The target is the bacterial flagellar protein FlbD: MVILKRINGKEFVLNSDLIEFIEATPDTIVTLTNGKKIVVKETVEEVIDKVINYKREIYKSLLNIGNEV

The starting binder is a nanobody: QVQLVESGGGSVQPGGSLRLSCVVSGYTGRIIEVGWFRQVPGKGLEWVSGIFRLIGGTYYADSVKGRFTISQDNAKNTVYLQMNSLKPEDTAMYYCAASNYNSSRKHLRRYWGKGTQVTVSS

Backbone model:
Amino acid sequence: MVILKRINGKEFVLNSDLIEFIEATPDTIVTLTNGKKIVVKETVEEVIDKVINYKREIYKSLLNIGNEV
Amino acid sequence: QVQLVESGGGSVQPGGSLRLSCVVSGYTGRIIEVGWFRQVPGKGLEWVSGIFRLIGGTYYADSVKGRFTISQDNAKNTVYLQMNSLKPEDTAMYYCAASNYNSSRKHLRRYWGKGTQVTVSS
């Protein structure tokens, strides 16, 4: 789950596993697997970076649990 | 053009194992994630597992944790899903999907394979 911003700055939560397509024209549009389109304030690269960072933090947590003290 | 080819599906008894393969080719940018989805007729797509190539992280849906293992062989551009302790509920069409980022076009798109059928029945 990642937090993105609409053009007006209002935040919302997105399940990144449902992303089908991200493009900029020039606003960034996120298209979901169900065809829904959301215009966001982030650039395409910022959205990707947020998803990668979220997945990195989850994975670090899974590794810590697996390495019980 | 990004192409994904799944293989390894089939019929197996409950408790059995199968290994799915997905060969990824034709991409012009960077593959961010490769993963598996499944679909039972009359239901929506269910995400099963994913691997994020840049960070090496592997992720699983709760319904398959401990039974399925995703892995990759970068030399062969292949992603595997080892499915153990299969249940009748795992019966579905399994799709490989890959997210490709093209920096020249500034877009990310998910591409899909044609699917491979997995049937678990006595």

Residues are numbered sequentially along each chain, not by an antibody scheme. All structures and binding outcomes here are computed predictions, and none has been measured in an experiment.

The site on FlbD combines a strand, running from E20 to A24 just beyond S16, D17 and I19, with a helical surface that mixes hydrophobic residues (I48, I52, I58, Y59) and charged ones (E45, K55, R56). At the start, the nanobody's CDR3 pairs with the strand through backbone hydrogen bonds and reaches across to target E45 and I48. CDR1 and CDR2 rest against the helical surface, while framework residues W47 and W112 meet target D17 and E20.

## Trial 1: I55D

The CDR2 mutation I55D is predicted to weaken binding. Binder I55 lies against target K55 and R56, so an aspartate might seem a natural partner for their positive charges. Yet the variant has no reliable pose, suggesting that charge does not make up for the lost packing in this setting.

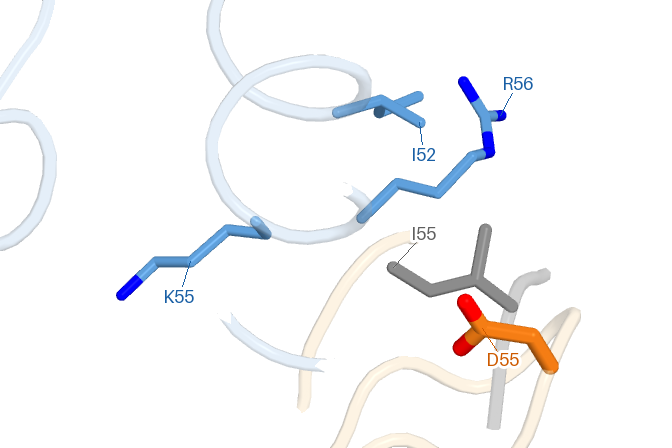
I55D overlaid on the earlier pose, with the old side chain in gray, the new one in orange and target I52, K55 and R56 in blue. Only one of the repeated predictions is pictured each time, with dashes for its possible hydrogen bonds; the description keeps to bonds found in a majority of the models.

## Trial 2: R109L

R109L, in CDR3, is expected to hurt. The arginine rests on target F21, and with leucine the nanobody cannot be placed with confidence. Arginine's long chain and flat, charged tip may cover an aromatic ring better than a short, branched group does.

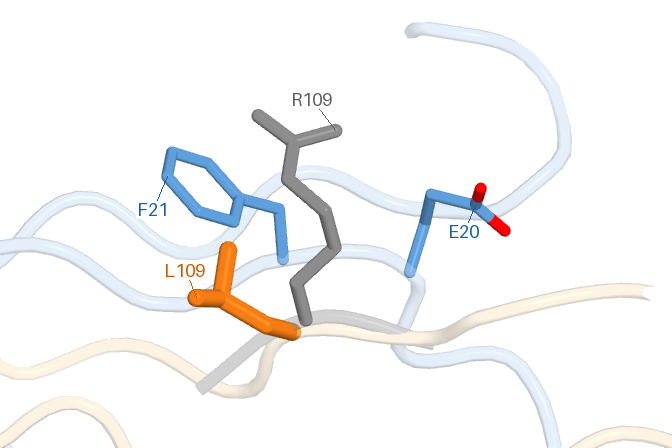
R109L superimposed on the earlier pose, beside target E20 and F21.

## Trial 3: F52Q

F52Q is a predicted loss. This CDR2 phenylalanine contacts target V51 and K55, and the glutamine variant finds no clear binding mode. Lysine has a long hydrocarbon stem, which probably suits a nonpolar neighbor better than an amide.

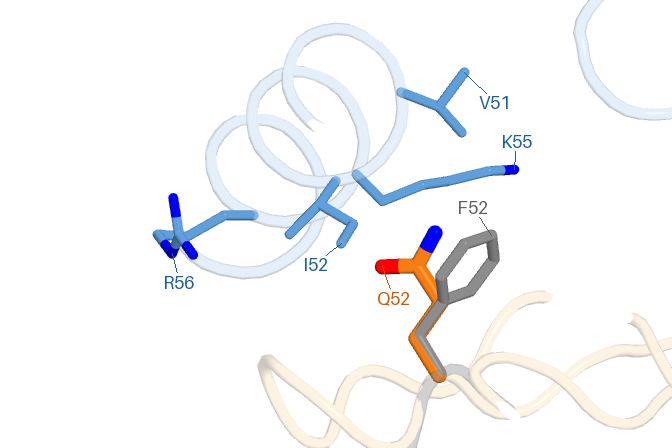
F52Q on the earlier pose, with target V51, I52, K55 and R56.

## Trial 4: Y59K/Y101L

Y59K/Y101L is predicted to destabilize the complex. In CDR2, binder Y59 hydrogen bonds to the backbone of target K55 and lies against target K55, I58 and Y59. In CDR3, Y101 hydrogen bonds to target E45 and touches I48. Removing both rings and their hydroxyls leaves the pose uncertain, and the cost cannot be assigned to either mutation.

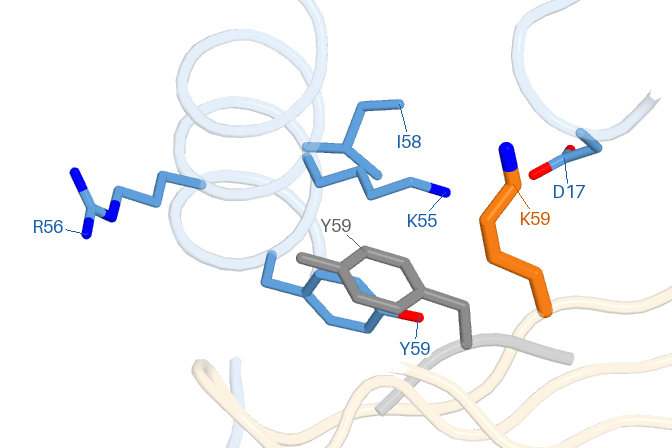
Y59K near target D17, K55, I58 and Y59.

## Trial 5: G57S

G57S, in CDR2, is predicted to be deleterious. The glycine only grazes target Y59, and the serine variant yields no dependable structure. A hydroxyl may be unwelcome beside that ring, but the contacts do not settle it.

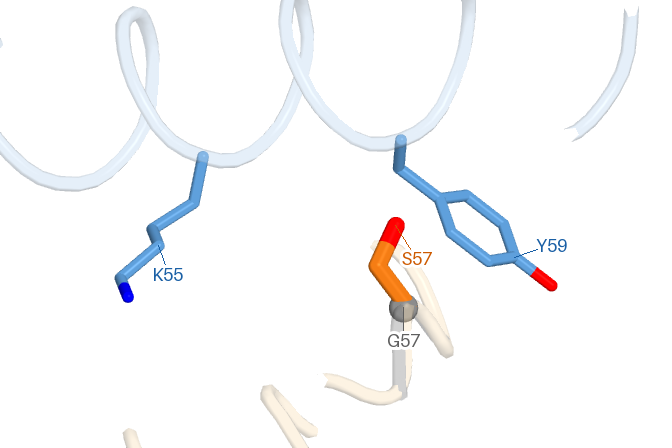
G57S placed on the earlier pose, next to target K55 and Y59.

## Trial 6: L54S

L54S is predicted to strengthen binding and becomes part of the best design so far. Leucine and serine at this CDR2 position both make only glancing contact with target I52, so the interface offers no clear explanation.

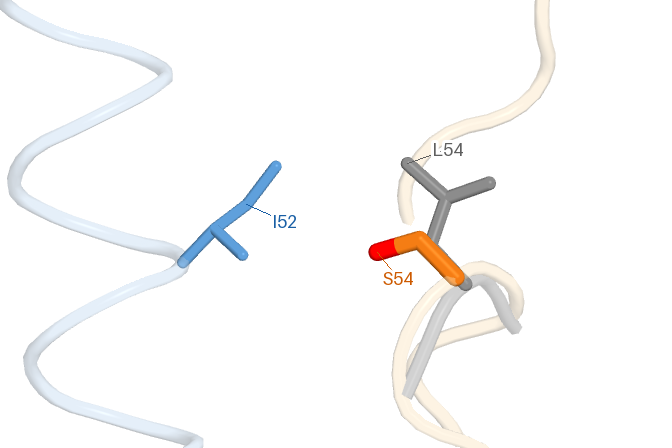
L54S beside target I52.

## Trial 7: I55V

I55V is a large predicted loss. Valine is just one carbon smaller than the isoleucine that leans on target K55 and R56, yet the complex no longer has a well-defined arrangement. If this position relies on hydrophobic packing, it may need isoleucine's full reach.

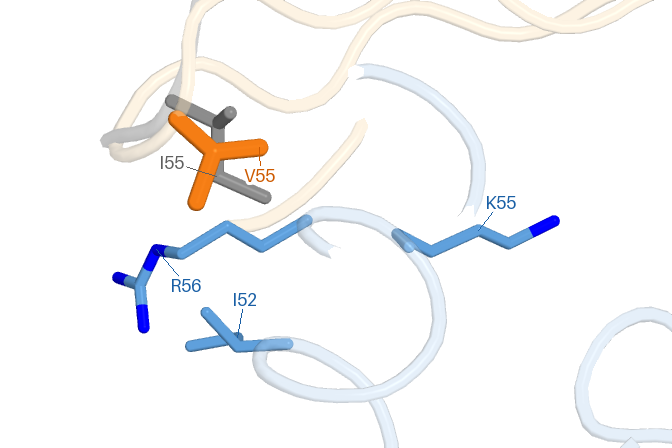
I55V with target I52, K55 and R56.

## Trial 8: I55V/R109F

I55V/R109F is expected to hurt badly. Phenylalanine could in principle stack on target F21 in place of the arginine, but no trustworthy pose emerges. Since I55V alone is already very costly, the result shows only that R109F does not rescue it.

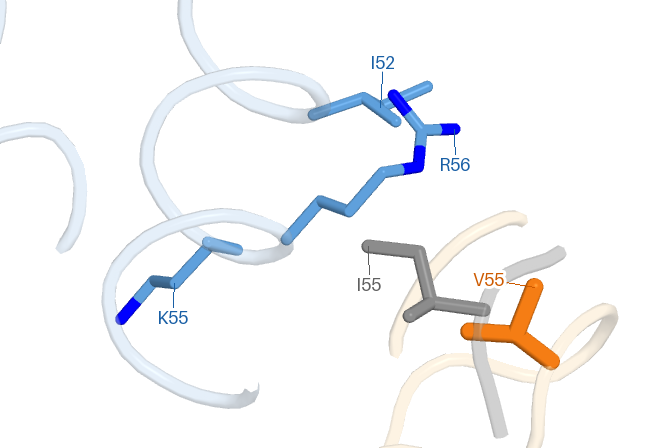
I55V from the I55V/R109F variant, overlaid on the earlier pose near target I52, K55 and R56.

## Trial 9: I55V/R109Y

I55V/R109Y is predicted to weaken binding sharply. Tyrosine offers target F21 a more polar ring, while valine again shortens the side chain facing target K55 and R56. The placement remains unresolved, and the effect of tyrosine alone is unknown.

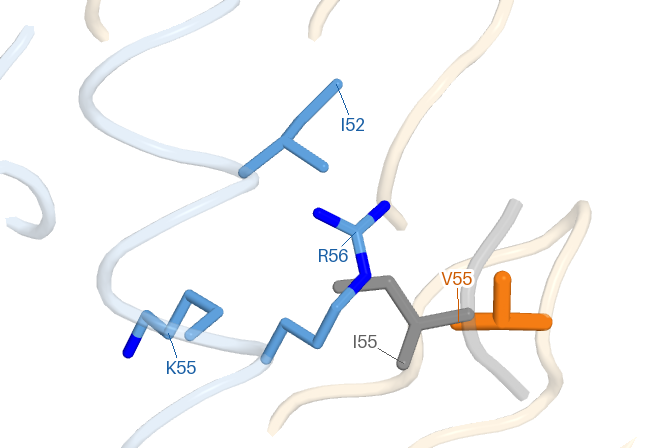
I55V from the I55V/R109Y variant, set on the earlier pose with target I52, K55 and R56.

## Trial 10: H107Q

H107Q, in CDR3, is a predicted gain and is carried forward. Glutamine keeps the histidine's packing against target F21 and E23 and adds a hydrogen bond to E23. Its flexible amide is a good donor for a carboxylate, which plausibly explains the benefit.

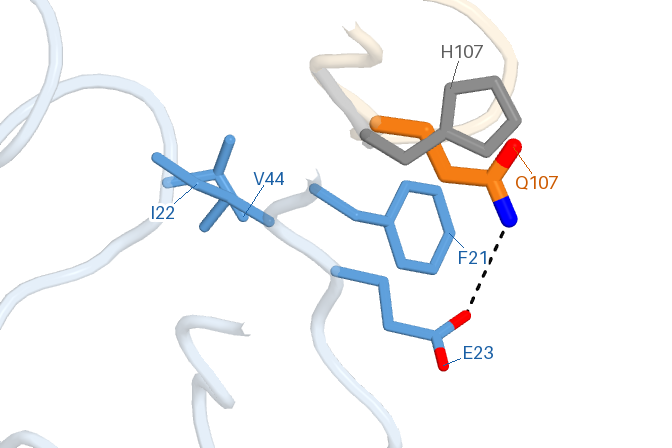
H107Q among target F21, I22, E23 and V44.

## Trial 11: E33D/R110N

E33D/R110N is predicted to destabilize the complex severely. Binder E33, in CDR1, sits near the like charge of target D17, and aspartate retains that charge. Binder R110 hydrogen bonds to the backbone of target D17, rests on E20 and pairs with its backbone. The variant has no convincing pose. Asparagine may be too short to replace the arginine, though either mutation could be responsible.

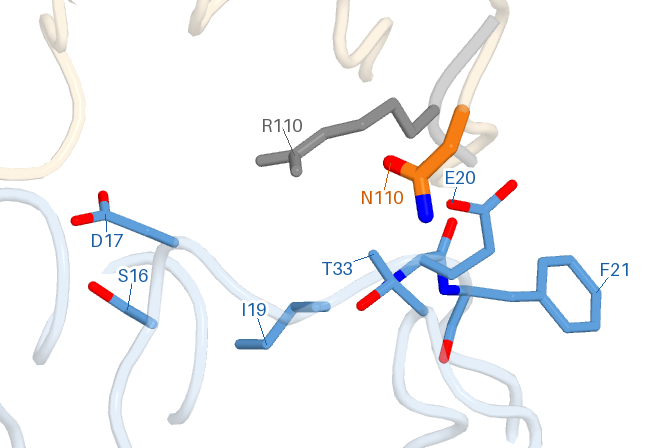
R110N on the earlier pose, with target S16, D17, I19 and E20.

## Trial 12: G57A/Y59L

G57A/Y59L is expected to help, and both mutations join the best design so far. Binder A57 now packs against target Y59, which glycine hardly reached. Binder L59 gives up the tyrosine's hydrogen bond but still contacts target K55, I58 and Y59. Nearby, binder I55 picks up target I52, while binder F52 loses target V51. CDR2 seems to find a better nonpolar fit, with the credit belonging to the pair.

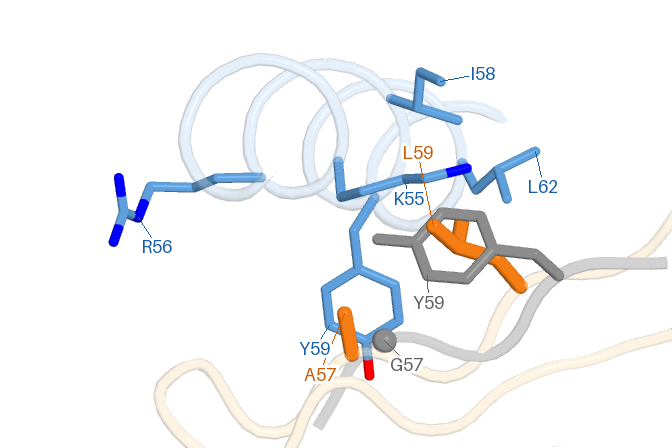
G57A/Y59L against target K55, R56, I58, Y59 and L62.

## Trial 13: F52L/I55D/R105P

F52L/I55D/R105P is predicted to weaken binding. Binder L52 maintains contact with target K55, and D55 trades packing on target I52, K55 and R56 for a salt bridge to R56. Binder E33 also gains a salt bridge to target K55. Neither arginine nor proline at binder position 105 touches the target consistently. The lost packing may matter, or proline may strain CDR3, but the contacts alone cannot say.

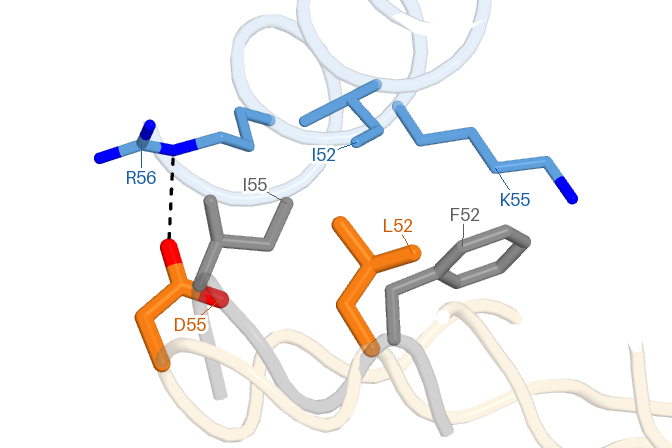
F52L and I55D facing target I52, K55 and R56.

## Trial 14: A57M/L108I/R110Y

A57M/L108I/R110Y is predicted to be strongly deleterious. Binder A57 touches target Y59, L108 pairs with the backbone of target I22 and packs against I22 and I48, and R110 hydrogen bonds to the target backbone at D17, I19 and E20. With no credible pose for the variant, several causes are possible: methionine may crowd the helix, isoleucine's branch may fit poorly, and tyrosine lacks arginine's array of hydrogen bond donors.

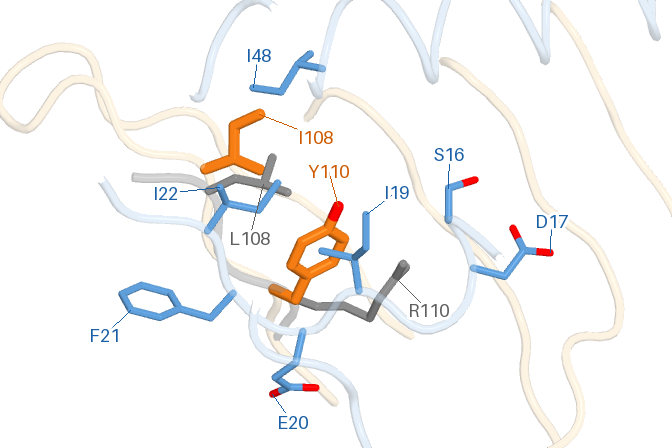
L108I and R110Y overlaid on the earlier pose, near target D17, I19, E20, I22 and I48.

## Trial 15: T58I/L59H

The CDR2 pair T58I/L59H is a predicted loss. Binder position 58 merely brushes target Y59 before and after. Binder H59 keeps the leucine's packing partners and restores a hydrogen bond to the backbone of target K55. The contacts do not explain the loss, though burying a polar ring could cost more than the bond returns.

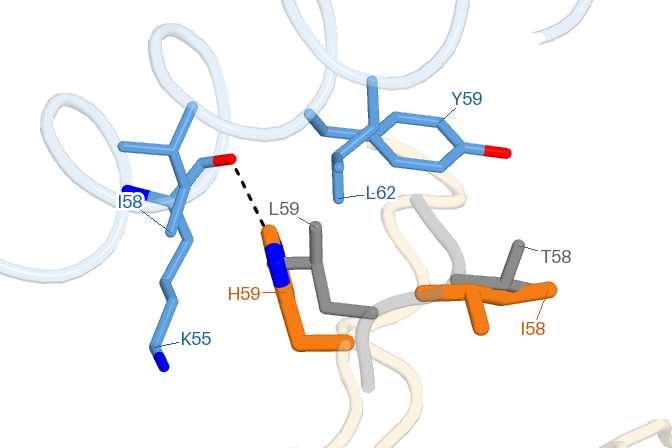
T58I/L59H with target K55, I58, Y59 and L62.

## Trial 16: F52L/I55D/S99L

F52L/I55D/S99L is predicted to stabilize the complex, and all three mutations are kept. As in trial 13, binder L52 rests on target K55, while binder D55 and E33 form salt bridges to target R56 and K55. The new L99, in CDR3, just grazes target I19. Binder R110 moves a hydrogen bond from the backbone of target D17 to that of S16, and binder L59 loses touch with target Y59.

This variant differs from trial 13 only in carrying S99L instead of R105P, so the reversal traces to adding the leucine, avoiding the proline, or both. Comparison with trial 1 suggests that the value of D55 depends on its surroundings.

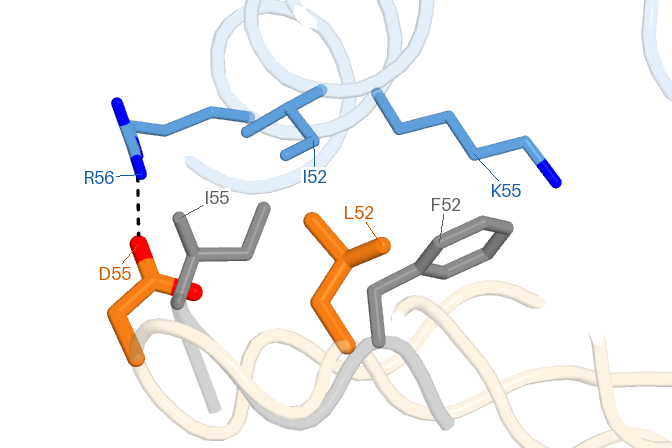
F52L and I55D alongside target I52, K55 and R56.

## Trial 17: L52Y

L52Y is expected to hurt greatly. The nanobody shifts, and its residue 52 now meets target L62 instead of K55. Binder E33 loses its salt bridge to target K55, and binder I32 comes away from target I48. Since phenylalanine fits here in earlier designs, the trouble may be the added hydroxyl, or a ring in the altered CDR2.

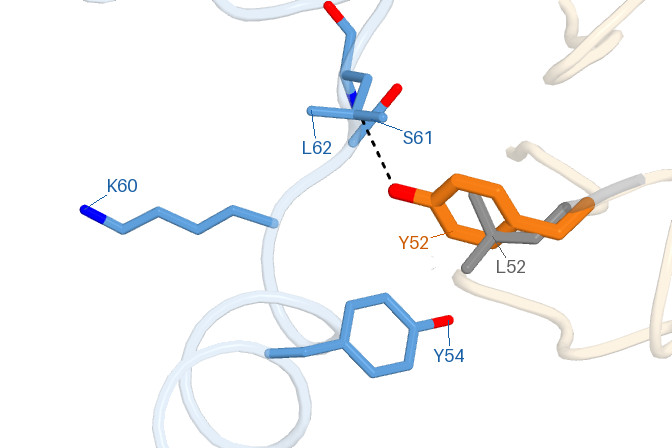
L52Y with the old binder laid onto the new pose, near target Y54, K60, S61 and L62.

## Trial 18: T28I/G29S/I31V

T28I/G29S/I31V brings a large predicted loss. None of these CDR1 positions makes lasting contact with the target, before or after. Elsewhere, binder I32 loses target I48 and binder L52 loses target K55, although binder L59 regains target Y59. The effect is probably indirect, perhaps through a change in loop shape.

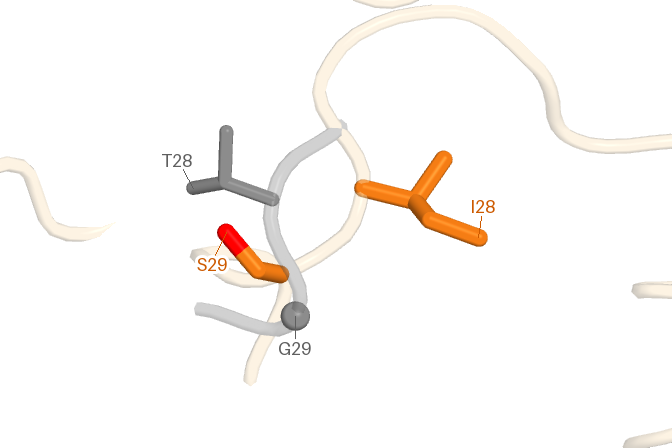
T28I and G29S with the old binder laid onto the new pose and no target residue near enough to draw.

## What FlbD wants from a binder

The best design overall comes from trial 16 and carries F52L/L54S/I55D/G57A/Y59L/S99L/H107Q. It has a confidently modelled interface and is a large predicted gain over the start.

Its sequence is: QVQLVESGGGSVQPGGSLRLSCVVSGYTGRIIEVGWFRQVPGKGLEWVSGILRSDGATLYADSVKGRFTISQDNAKNTVYLQMNSLKPEDTAMYYCAALNYNSSRKQLRRYWGKGTQVTVSS

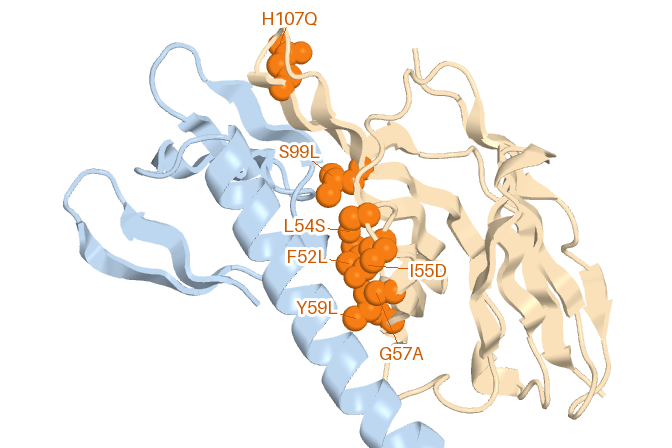
The final complex, with FlbD in pale blue, the nanobody in pale orange and side chains that differ from the start as orange spheres.

Along the target strand, the predictions favor a CDR3 whose L108 and R110 pair backbone to backbone with target I22 and E20. Around that pairing, they favor glutamine at 107 to hydrogen bond with target E23, arginine at 109 to cover F21, and arginine at 110 to reach the backbone of S16 and I19. Binder Y101 and K106 engage target E45, while framework F37 and W47 rest on target D17.

On the helical surface, the favored design uses compact nonpolar side chains: binder I32 against target I48 and I52, binder L52 and L59 against target K55, and binder A57 against target Y59. The acidic binder residues E33 and D55 pair with target K55 and R56, although D55 is favored only in combination with other mutations.

The predictions argue against glutamine or tyrosine at binder position 52, valine at 55, serine at 57 and leucine at 109. They also disfavor the combinations that replace R110 or alter CDR1 between 28 and 31, where even residues away from the target appear to support the interface.